Student: The target is an aminoacyl-tRNA synthetase class I anticodon-binding domain-containing protein from Alphaproteobacteria.

Target sequence: MNGLKERAKSVISLADSSTFLFAARPLVLDDKAQKLLTDEAKGILTRLAERLEQLDNWNLEVVEAVVRAAADSEAVKLGKIAQPLRAALTGTTVSPGIFDVLDVLGREQSIGRIRDAAAA

Starting minibinder: SESPEEARDRRLFPGLSRRQIRVFLRQVAKIAAVLAEGRDEDGRYERILAELRRELGPDNPYYRGLAAFMREAMLAILRAAQ

Predicted starting complex, target first:
């Protein structure tokens, strides 16, 4: 199956923007994404994962609300959470909208990737 | 006015509306699950491609590229099951 992931990268250039969906945990982060995972960011991500784990329903509107509530609780702008969150979920600093990423990855993969990044 | 996130989505997926981007990502996530499981149950692969075709159109390059990729992936799954 690893050869199929490599072929996904070569199908069309825009398939590259969705290849994170095929990645196995733990993700390999590029250099820019790794730099976003400061000790502060890891703390924020750990607390976000705890909030996300408490959700009964996983959908776009609910995950967006939780992330925004987390930013308020941390007293930071949304971007301060969104940047390390994108790094955690995709391994890159450029991706589809982060709430769409959370939604399509689903609960298990999203929380797992967030916790992996925070523990590293 | 368009948000920075909307501008990024448009740049990453030229030719798709925001609705189509969500459909595309959701179907790709389902394909990733099929590949991770190593099997296709109850025609799930065909339903995924049918949804993509319906929402994007049969001539859409995102649909055509993913359909070609997925056909190769399904053949690999069938060979591994031998």
């Amino acid at each position: 199956m690893n050869g199929l992931k490599e072929r996904a990268k070569s199908v069309i250039s825009l398939a590259d923007s969705s290849t994170f969906l095929f990645a196995a945990r733990p993700l390999v982060l590029d250099d820019k994404a790794q730099k976003l995972l400061t000790d502060e960011a890891k703390g924020i991500l750990t607390r976000l994962a705890e909030r996300l784990e408490q959700l009964d329903n996983w959908n776009l509107e609910v995950v967006e609300a939780v992330v925004r509530a987390a930013a308020d609780s941390e007293a930071v702008k949304l971007g301060k959470i969104a940047q390390p969150l994108r790094a955690a979920l995709t391994g890159t600093t450029v991706s589809p909208g982060i709430f769409d990423v959370l939604d399509v990855l689903g609960r298990e993969q999203s929380i797992g990737r967030i916790r992996d990044a925070a523990a590293a | 006015s368009e948000s920075p996130e909307e501008a990024r989505d448009r740049r990453l997926f030229p030719g798709l509306s925001r609705r189509q981007i969500r459909v595309f990502l959701r179907q790709v996530a389902k394909i990733a699950a099929v590949l991770a499981e190593g099997r296709d149950e109850d025609g799930r692969y065909e339903r995924i491609l049918a949804e993509l075709r319906r929402e994007l159109g049969p001539d859409n390059p995102y649909y055509r590229g993913l359909a070609a990729f997925m056909r190769e992936a399904m053949l690999a799954i069938l060979r591994a099951a031998q």

Tutor: All structures and binding effects here are computed estimates, which only experiments could confirm.

Student: In the binder's second helix, Val28 rests against target Leu21 and Phe22. Is Val28Met expected to be affinity-enhancing or affinity-reducing?

Tutor: Expected to be enhancing, so this mutant becomes the template. Met28 keeps target Phe22 and trades Leu21 for Ile12, while binder Ala32 picks up Leu21. A longer, flexible side chain may reach across this hydrophobic patch more easily.

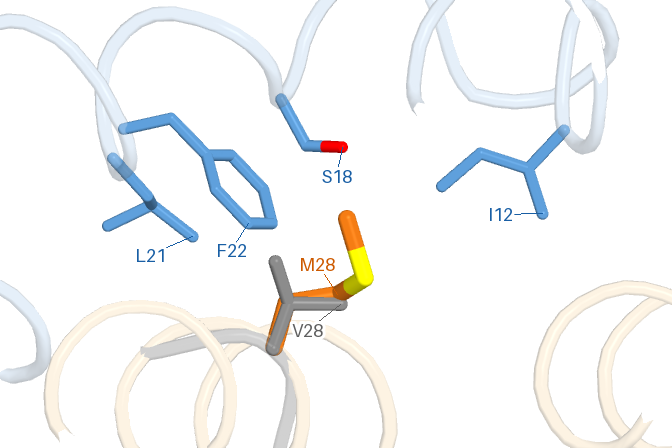
Val28Met near target Ile12, Ser18, Leu21 and Phe22, with the old side chain gray, the new one orange and target residues blue. These views use one predicted model apiece and draw its polar contacts as dashes; the text follows the consensus of the predictions, so the two can differ.

Student: Binder Arg26, on the same helix, forms a salt bridge with target Asp103. Does Arg26Tyr improve predicted binding, or is it a liability?

Tutor: It's a large liability, and the template stays. The mutant can't be placed on the target with confidence. Tyrosine gives up the positive charge, and its rigid ring may fit poorly beside the aspartate.

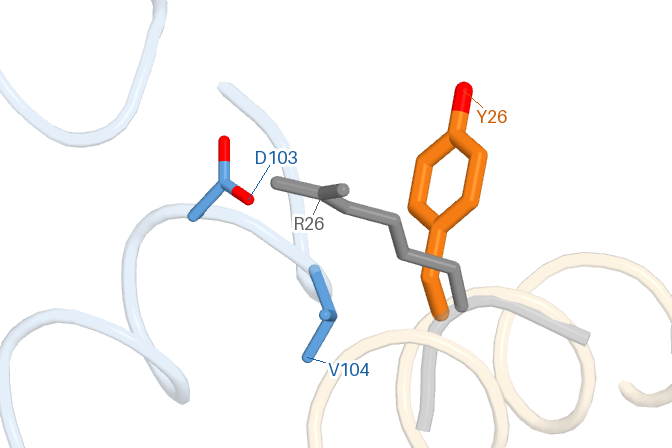
Arg26Tyr laid onto the earlier design's pose, near target Asp103 and Val104.

Student: Also on that helix, binder Arg22 pairs with target Asp100, and binder Leu35 touches target Phe22. Is Arg22Pro/Leu35Tyr likely to strengthen binding?

Tutor: No, it probably weakens it greatly. Pro22 makes no lasting target contact, while Tyr35 still meets Phe22. Proline removes the salt bridge and could distort the helix, but the tyrosine may share the blame.

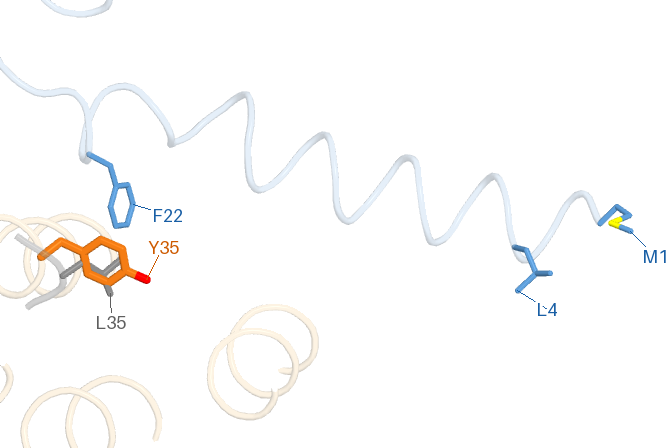
Leu35Tyr near target Met1, Leu4 and Phe22.

Student: Binder Ala29 sits against target Leu21 and Val104, and Tyr62, in the binder's fourth helix, against target Leu14. Is Ala29Tyr/Tyr62Val expected to raise or lower affinity?

Tutor: Expected to lower it. Tyr29 keeps both partners and adds target Leu105, and Val62 still touches Leu14, but binder Ala32 loses Leu21. The new ring might crowd the interface, or valine might cover Leu14 less well; the two effects can't be separated.

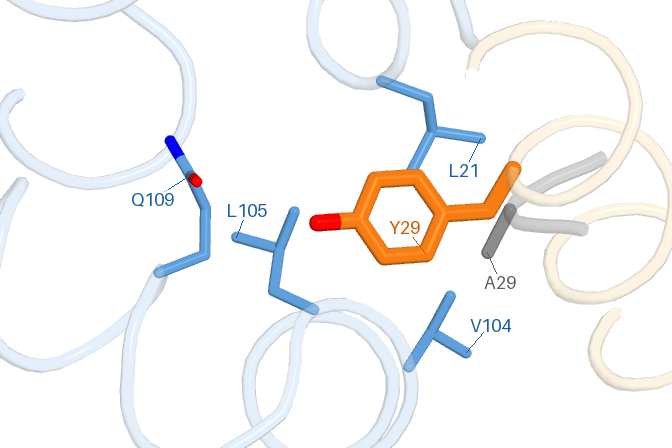
Ala29Tyr near target Leu21, Val104, Leu105 and Gln109.

Student: Binder Ala73 and Ile77, in the fourth helix, have no consistent contact with the target. Does Ala73Glu/Ile77Arg help in the predictions, or is it a liability?

Tutor: It improves predicted binding, and both swaps enter the template. Glu73 lies against target Leu4 and forms a salt bridge with Arg7, while binder Phe69 gains target Leu4 and Ile12. Arg77 stays out of contact. The new charge pair is a plausible explanation, though neither swap appears alone.

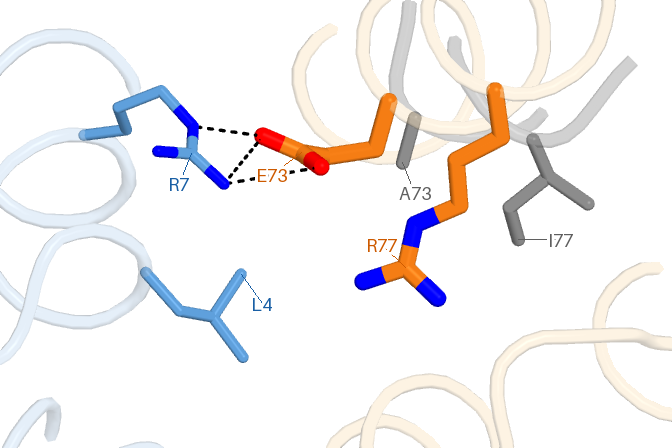
Ala73Glu/Ile77Arg with target Leu4 and Arg7.

Student: In this template, binder Ala29 touches target Val104. Is Ala29Ile likely to strengthen binding?

Tutor: No, it probably weakens it severely, and no reliable binding arrangement emerges. Isoleucine suits hydrophobic neighbours chemically, but its branched side chain may need more room than there is. Together with the tyrosine mutant, this suggests keeping position 29 small.

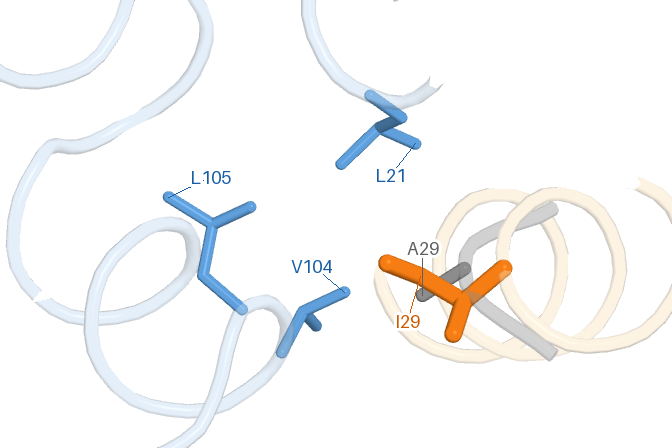
Ala29Ile near target Leu21, Val104 and Leu105.

Student: Binder Met28 now contacts target Ser18 and Phe22. Is going back, with Met28Val, expected to be enhancing or reducing?

Tutor: Expected to be neither, so methionine stays. Val28 touches target Leu21 and Phe22, and binder Leu25 picks up Ser18. Methionine's earlier advantage doesn't show in this template, and the contacts don't clearly say why.

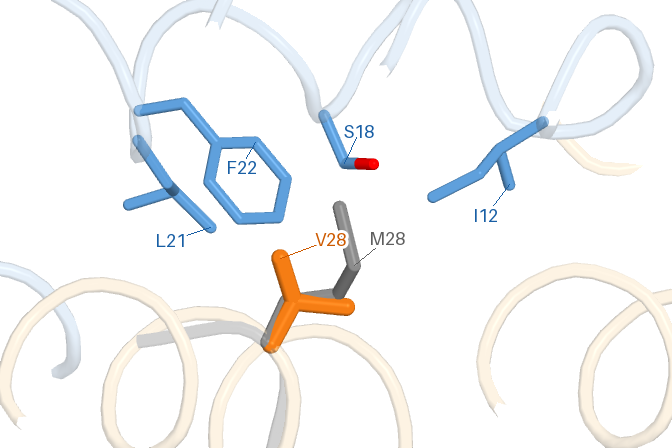
Met28Val near target Ile12, Ser18, Leu21 and Phe22.

Student: Binder Phe69 nestles among target Leu4, Arg7, Ala8, Val11, Ile12 and Phe22, while binder Glu73 meets Leu4 and pairs with Arg7. Does Phe69Val/Glu73Asp improve modelled binding, or is it a liability?

Tutor: It's a liability in the model. Neither new residue holds on to the target. Valine remains hydrophobic and aspartate remains acidic, but both are shorter, so they probably fail to span the gap. How much each costs is unclear.

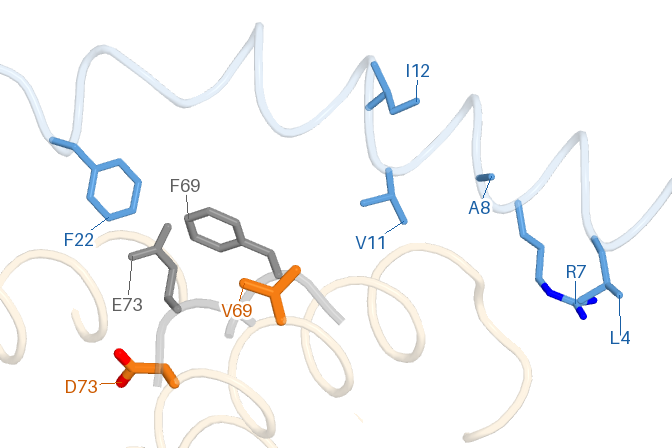
Phe69Val/Glu73Asp near target Leu4, Arg7, Ala8, Val11, Ile12 and Phe22.

Student: Back on the second helix, binder Ala32 lies against target Phe22. Is Ala32Glu likely to strengthen binding?

Tutor: No, it probably weakens it drastically, leaving no dependable model of the complex. Glutamate would push a larger, charged group into a hydrophobic spot, where shedding its water is presumably costly.

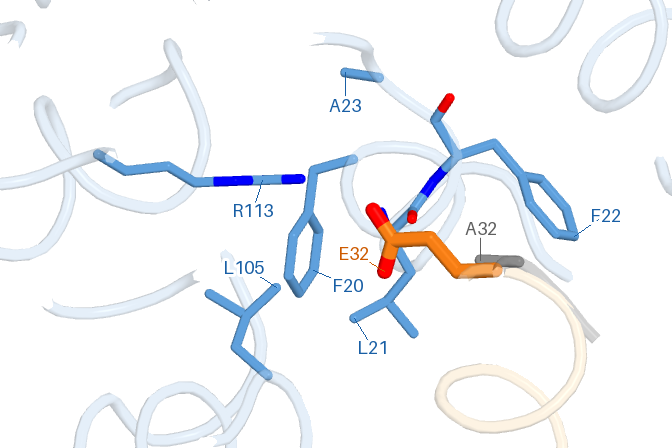
Ala32Glu laid onto the earlier design's pose, near target Phe20, Leu21, Phe22 and Leu105.

Student: Binder Leu25 contacts target Pro96 and Val104, and Gly65, in the binder's fourth helix, just grazes target Val11 and Ile12. Is Leu25Glu/Gly65Tyr expected to enhance or reduce affinity?

Tutor: Expected to reduce it greatly, with the binder's placement becoming uncertain. Either swap could be responsible. Glutamate puts charge against nonpolar partners, and tyrosine adds a large ring where glycine may allow a close approach.

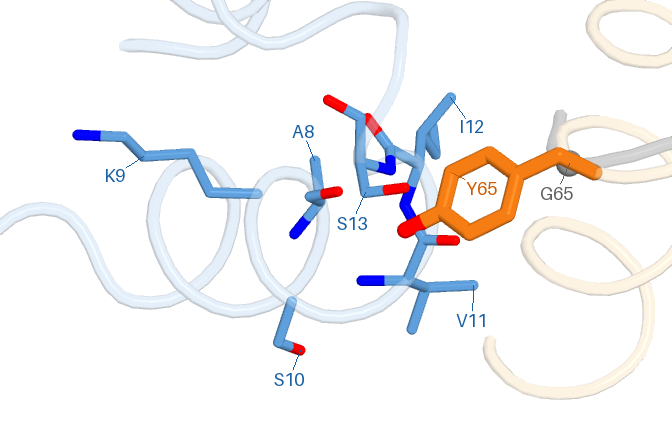
Gly65Tyr laid onto the earlier design's pose, near target Ser10, Val11, Ile12 and Ser13.

Student: What about Met28Leu, where the binder's methionine touches target Ser18 and Phe22? Is it a predicted improvement or a liability?

Tutor: Neither; it's predicted to be neutral, and the template is unchanged. Leu28 meets target Leu21 and Phe22, as valine does, although binder Ile31 loses Phe22. This position seems to accept several medium-sized hydrophobic side chains.

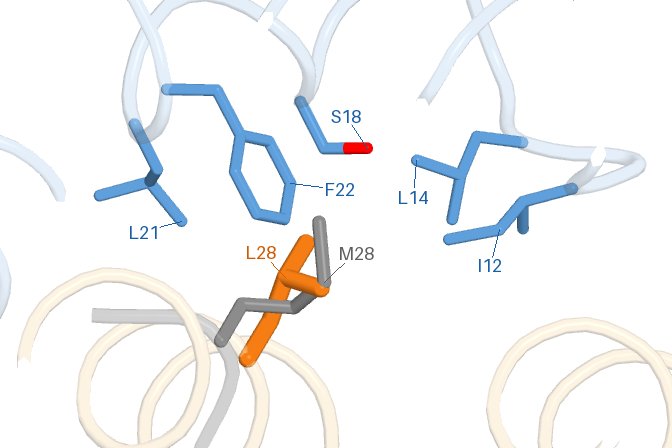
Met28Leu near target Ile12, Leu14, Ser18, Leu21 and Phe22.

Student: Binder Phe24, in the second helix, leans on target Ala15. Is Phe24Tyr likely to strengthen binding?

Tutor: No, probably neutral, so phenylalanine stays. Tyr24 keeps the Ala15 contact, and binder Leu35 regains target Phe22. The ring apparently does the same job here, with the added hydroxyl finding no partner on the target.

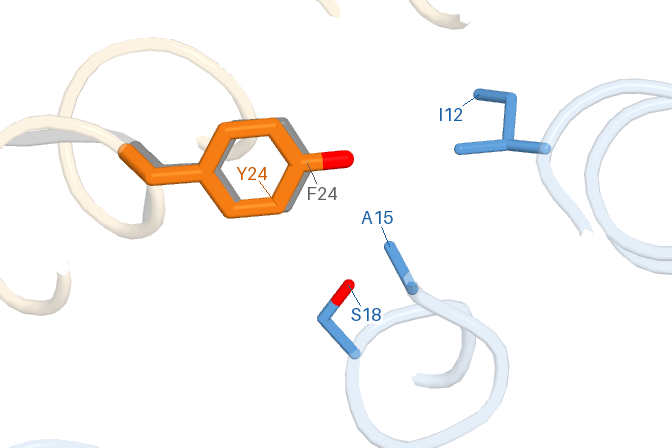
Phe24Tyr near target Ile12, Ala15 and Ser18.

Student: Binder Met28 still touches target Ser18 and Phe22, and binder Tyr62 touches target Leu14. Is Met28Val/Tyr62Phe expected to be enhancing or reducing?

Tutor: Expected to be enhancing, and both swaps are carried forward. Val28 contacts target Ser18, Leu21 and Phe22. Phe62 shifts to target Ser13, while binder Phe24 moves from Ala15 to Leu14. Since Met28Val alone is neutral in the same template, Tyr62Phe probably supplies the gain, alone or in concert with valine. Dropping the hydroxyl while keeping the ring may let this region settle more snugly.

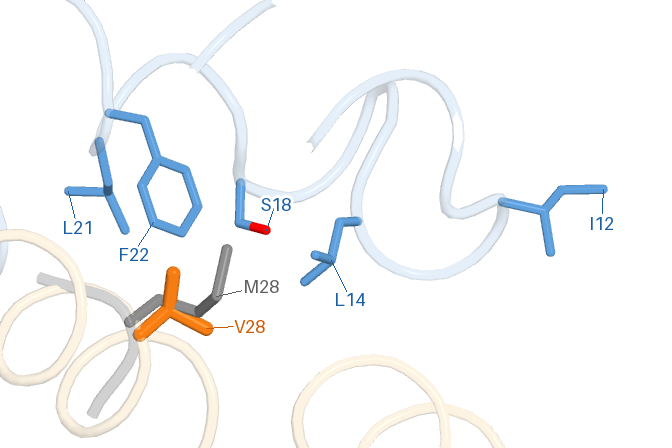
Met28Val near target Ile12, Leu14, Ser18, Leu21 and Phe22.

Student: In the binder's first helix, Asp9 hydrogen-bonds to the backbone of target Gly97 and sits close to target Asp100. Does Asp9Asn improve computed binding, or is it a liability?

Tutor: It improves computed binding and joins the template. Asn9 keeps the Gly97 bond and adds one to Asp100. A similarly sized amide probably relieves the repulsion between the acids while offering a hydrogen-bond donor. Binder Arg18 also takes over from Arg22 as Asp100's salt-bridge partner.

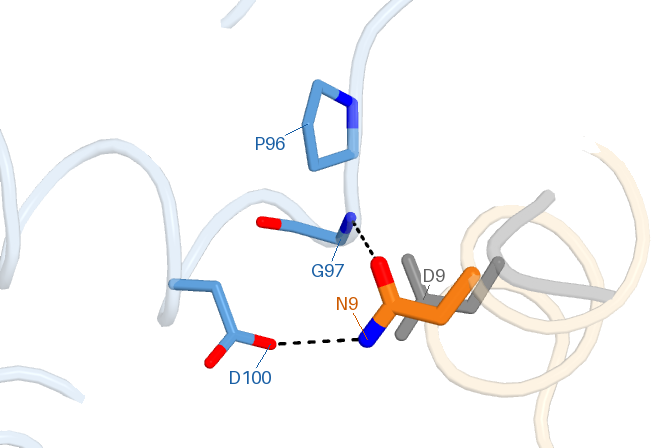
Asp9Asn near target Pro96, Gly97 and Asp100.

Student: Binder Leu25 rests on target Pro96 and Val104, and binder Gly65 now brushes target Val11 and Ser13. Is Leu25Phe/Gly65Asp likely to strengthen binding?

Tutor: No, it probably weakens it a great deal. Phe25 keeps both partners and adds target Asp100, while Asp65 only skims target Ser10 and Val11. Binder Val28 loses target Ser18, and binder Ala29 loses Leu21. Extra bulk at either position might nudge the surfaces apart, but these swaps aren't tested separately.

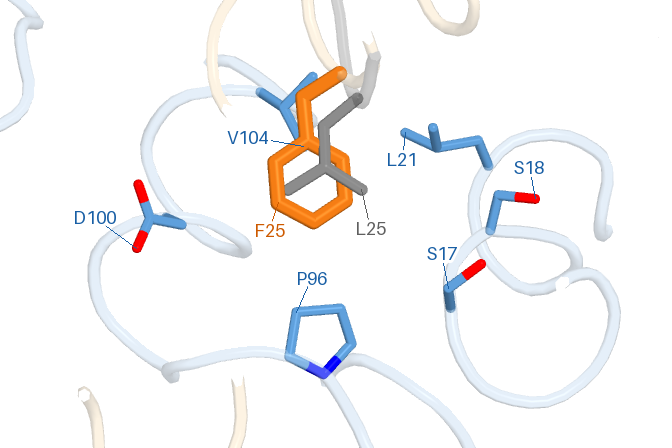
Leu25Phe near target Ser18, Leu21, Pro96, Asp100 and Val104.

Student: Glu5, in the binder's first helix, forms a salt bridge with target Arg86, touches Gly97 and Ile98, and hydrogen-bonds to Ile98's backbone. Binder Phe24 lies on target Leu14. Is Glu5Tyr/Phe24Tyr expected to raise or lower affinity?

Tutor: Expected to lower it sharply. Tyr5 touches target Gly97 and Phe99 and hydrogen-bonds to Asp100, but the Arg86 and Ile98 interactions disappear. Tyr24 bonds to target Ser18 instead of touching Leu14. Phe24Tyr alone is neutral in an earlier template, so losing the glutamate is the likelier cause, though Tyr24 has different surroundings here.

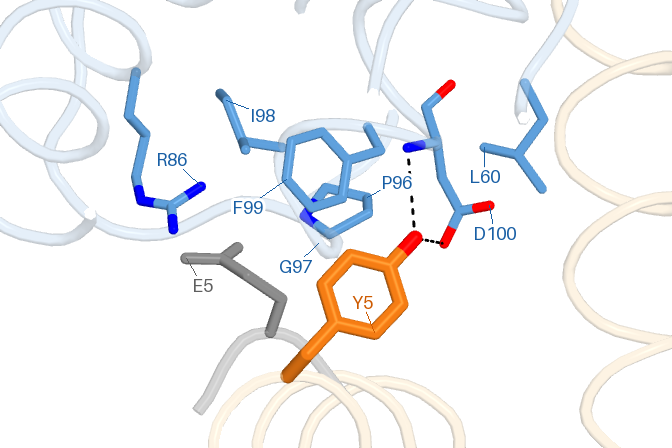
Glu5Tyr near target Arg86, Gly97, Ile98, Phe99 and Asp100.

Student: Binder Arg26 now makes only glancing contact with target Asp103 and Val104. Does Arg26Pro improve predicted binding, or is it a liability?

Tutor: It's a major liability, with no trustworthy bound position predicted. Proline lacks the backbone hydrogen-bond donor a helix needs, so it may bend the one carrying Leu25, Val28 and Ala29. Since tyrosine also fares badly here, arginine's charge near Asp103 may matter even without close contact.

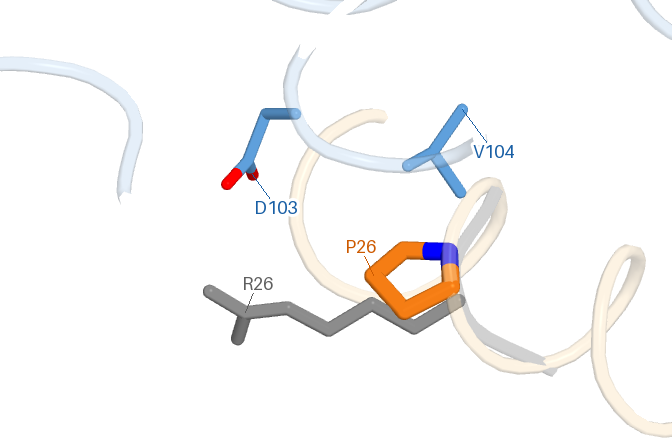
Arg26Pro laid onto the earlier design's pose, near target Asp103 and Val104.

Student: Which design comes out best overall?

Tutor: The template made by Asp9Asn. It differs from the start by Asp9Asn/Tyr62Phe/Ala73Glu/Ile77Arg, with position 28 back to valine. Its predicted binding is far better than the starting design's, and its interface is modelled with confidence.

Final sequence: SESPEEARNRRLFPGLSRRQIRVFLRQVAKIAAVLAEGRDEDGRYERILAELRRELGPDNPFYRGLAAFMREEMLARLRAAQ

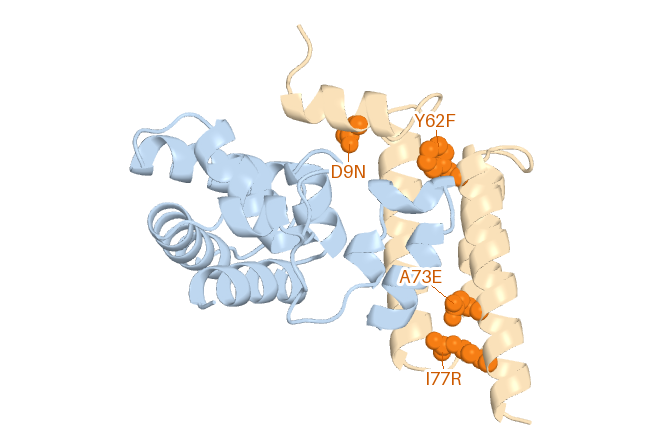
The whole final complex, with the target pale blue, the binder pale orange and side chains that differ from the start as orange spheres.

Student: So what does this target want from a binder?

Tutor: The predictions favor a closely fitted hydrophobic centre. Binder Leu12, Phe13 and Leu25 gather around target Pro96, and a medium-sized hydrophobic residue at binder position 28 covers target Leu21 and Phe22, with small alanines at 29 and 32. Binder Phe69 reaches target Ala8, Val11, Leu14 and Phe22, while Phe24 meets target Leu14. At binder position 62, phenylalanine appears preferable to tyrosine.

Around that centre, they favor matched polar groups: binder Glu5 with target Arg86, binder Glu73 with target Arg7, and binder Asn9 and Arg18 with target Asp100. Arg26 is best kept near target Asp103.

They disfavor an acid at binder position 9, bulk at 29, glutamate at 32, and proline in the second helix. On the weaker evidence of paired swaps, they also argue against shortening Phe69 and Glu73, or replacing Glu5, Leu25 or Gly65.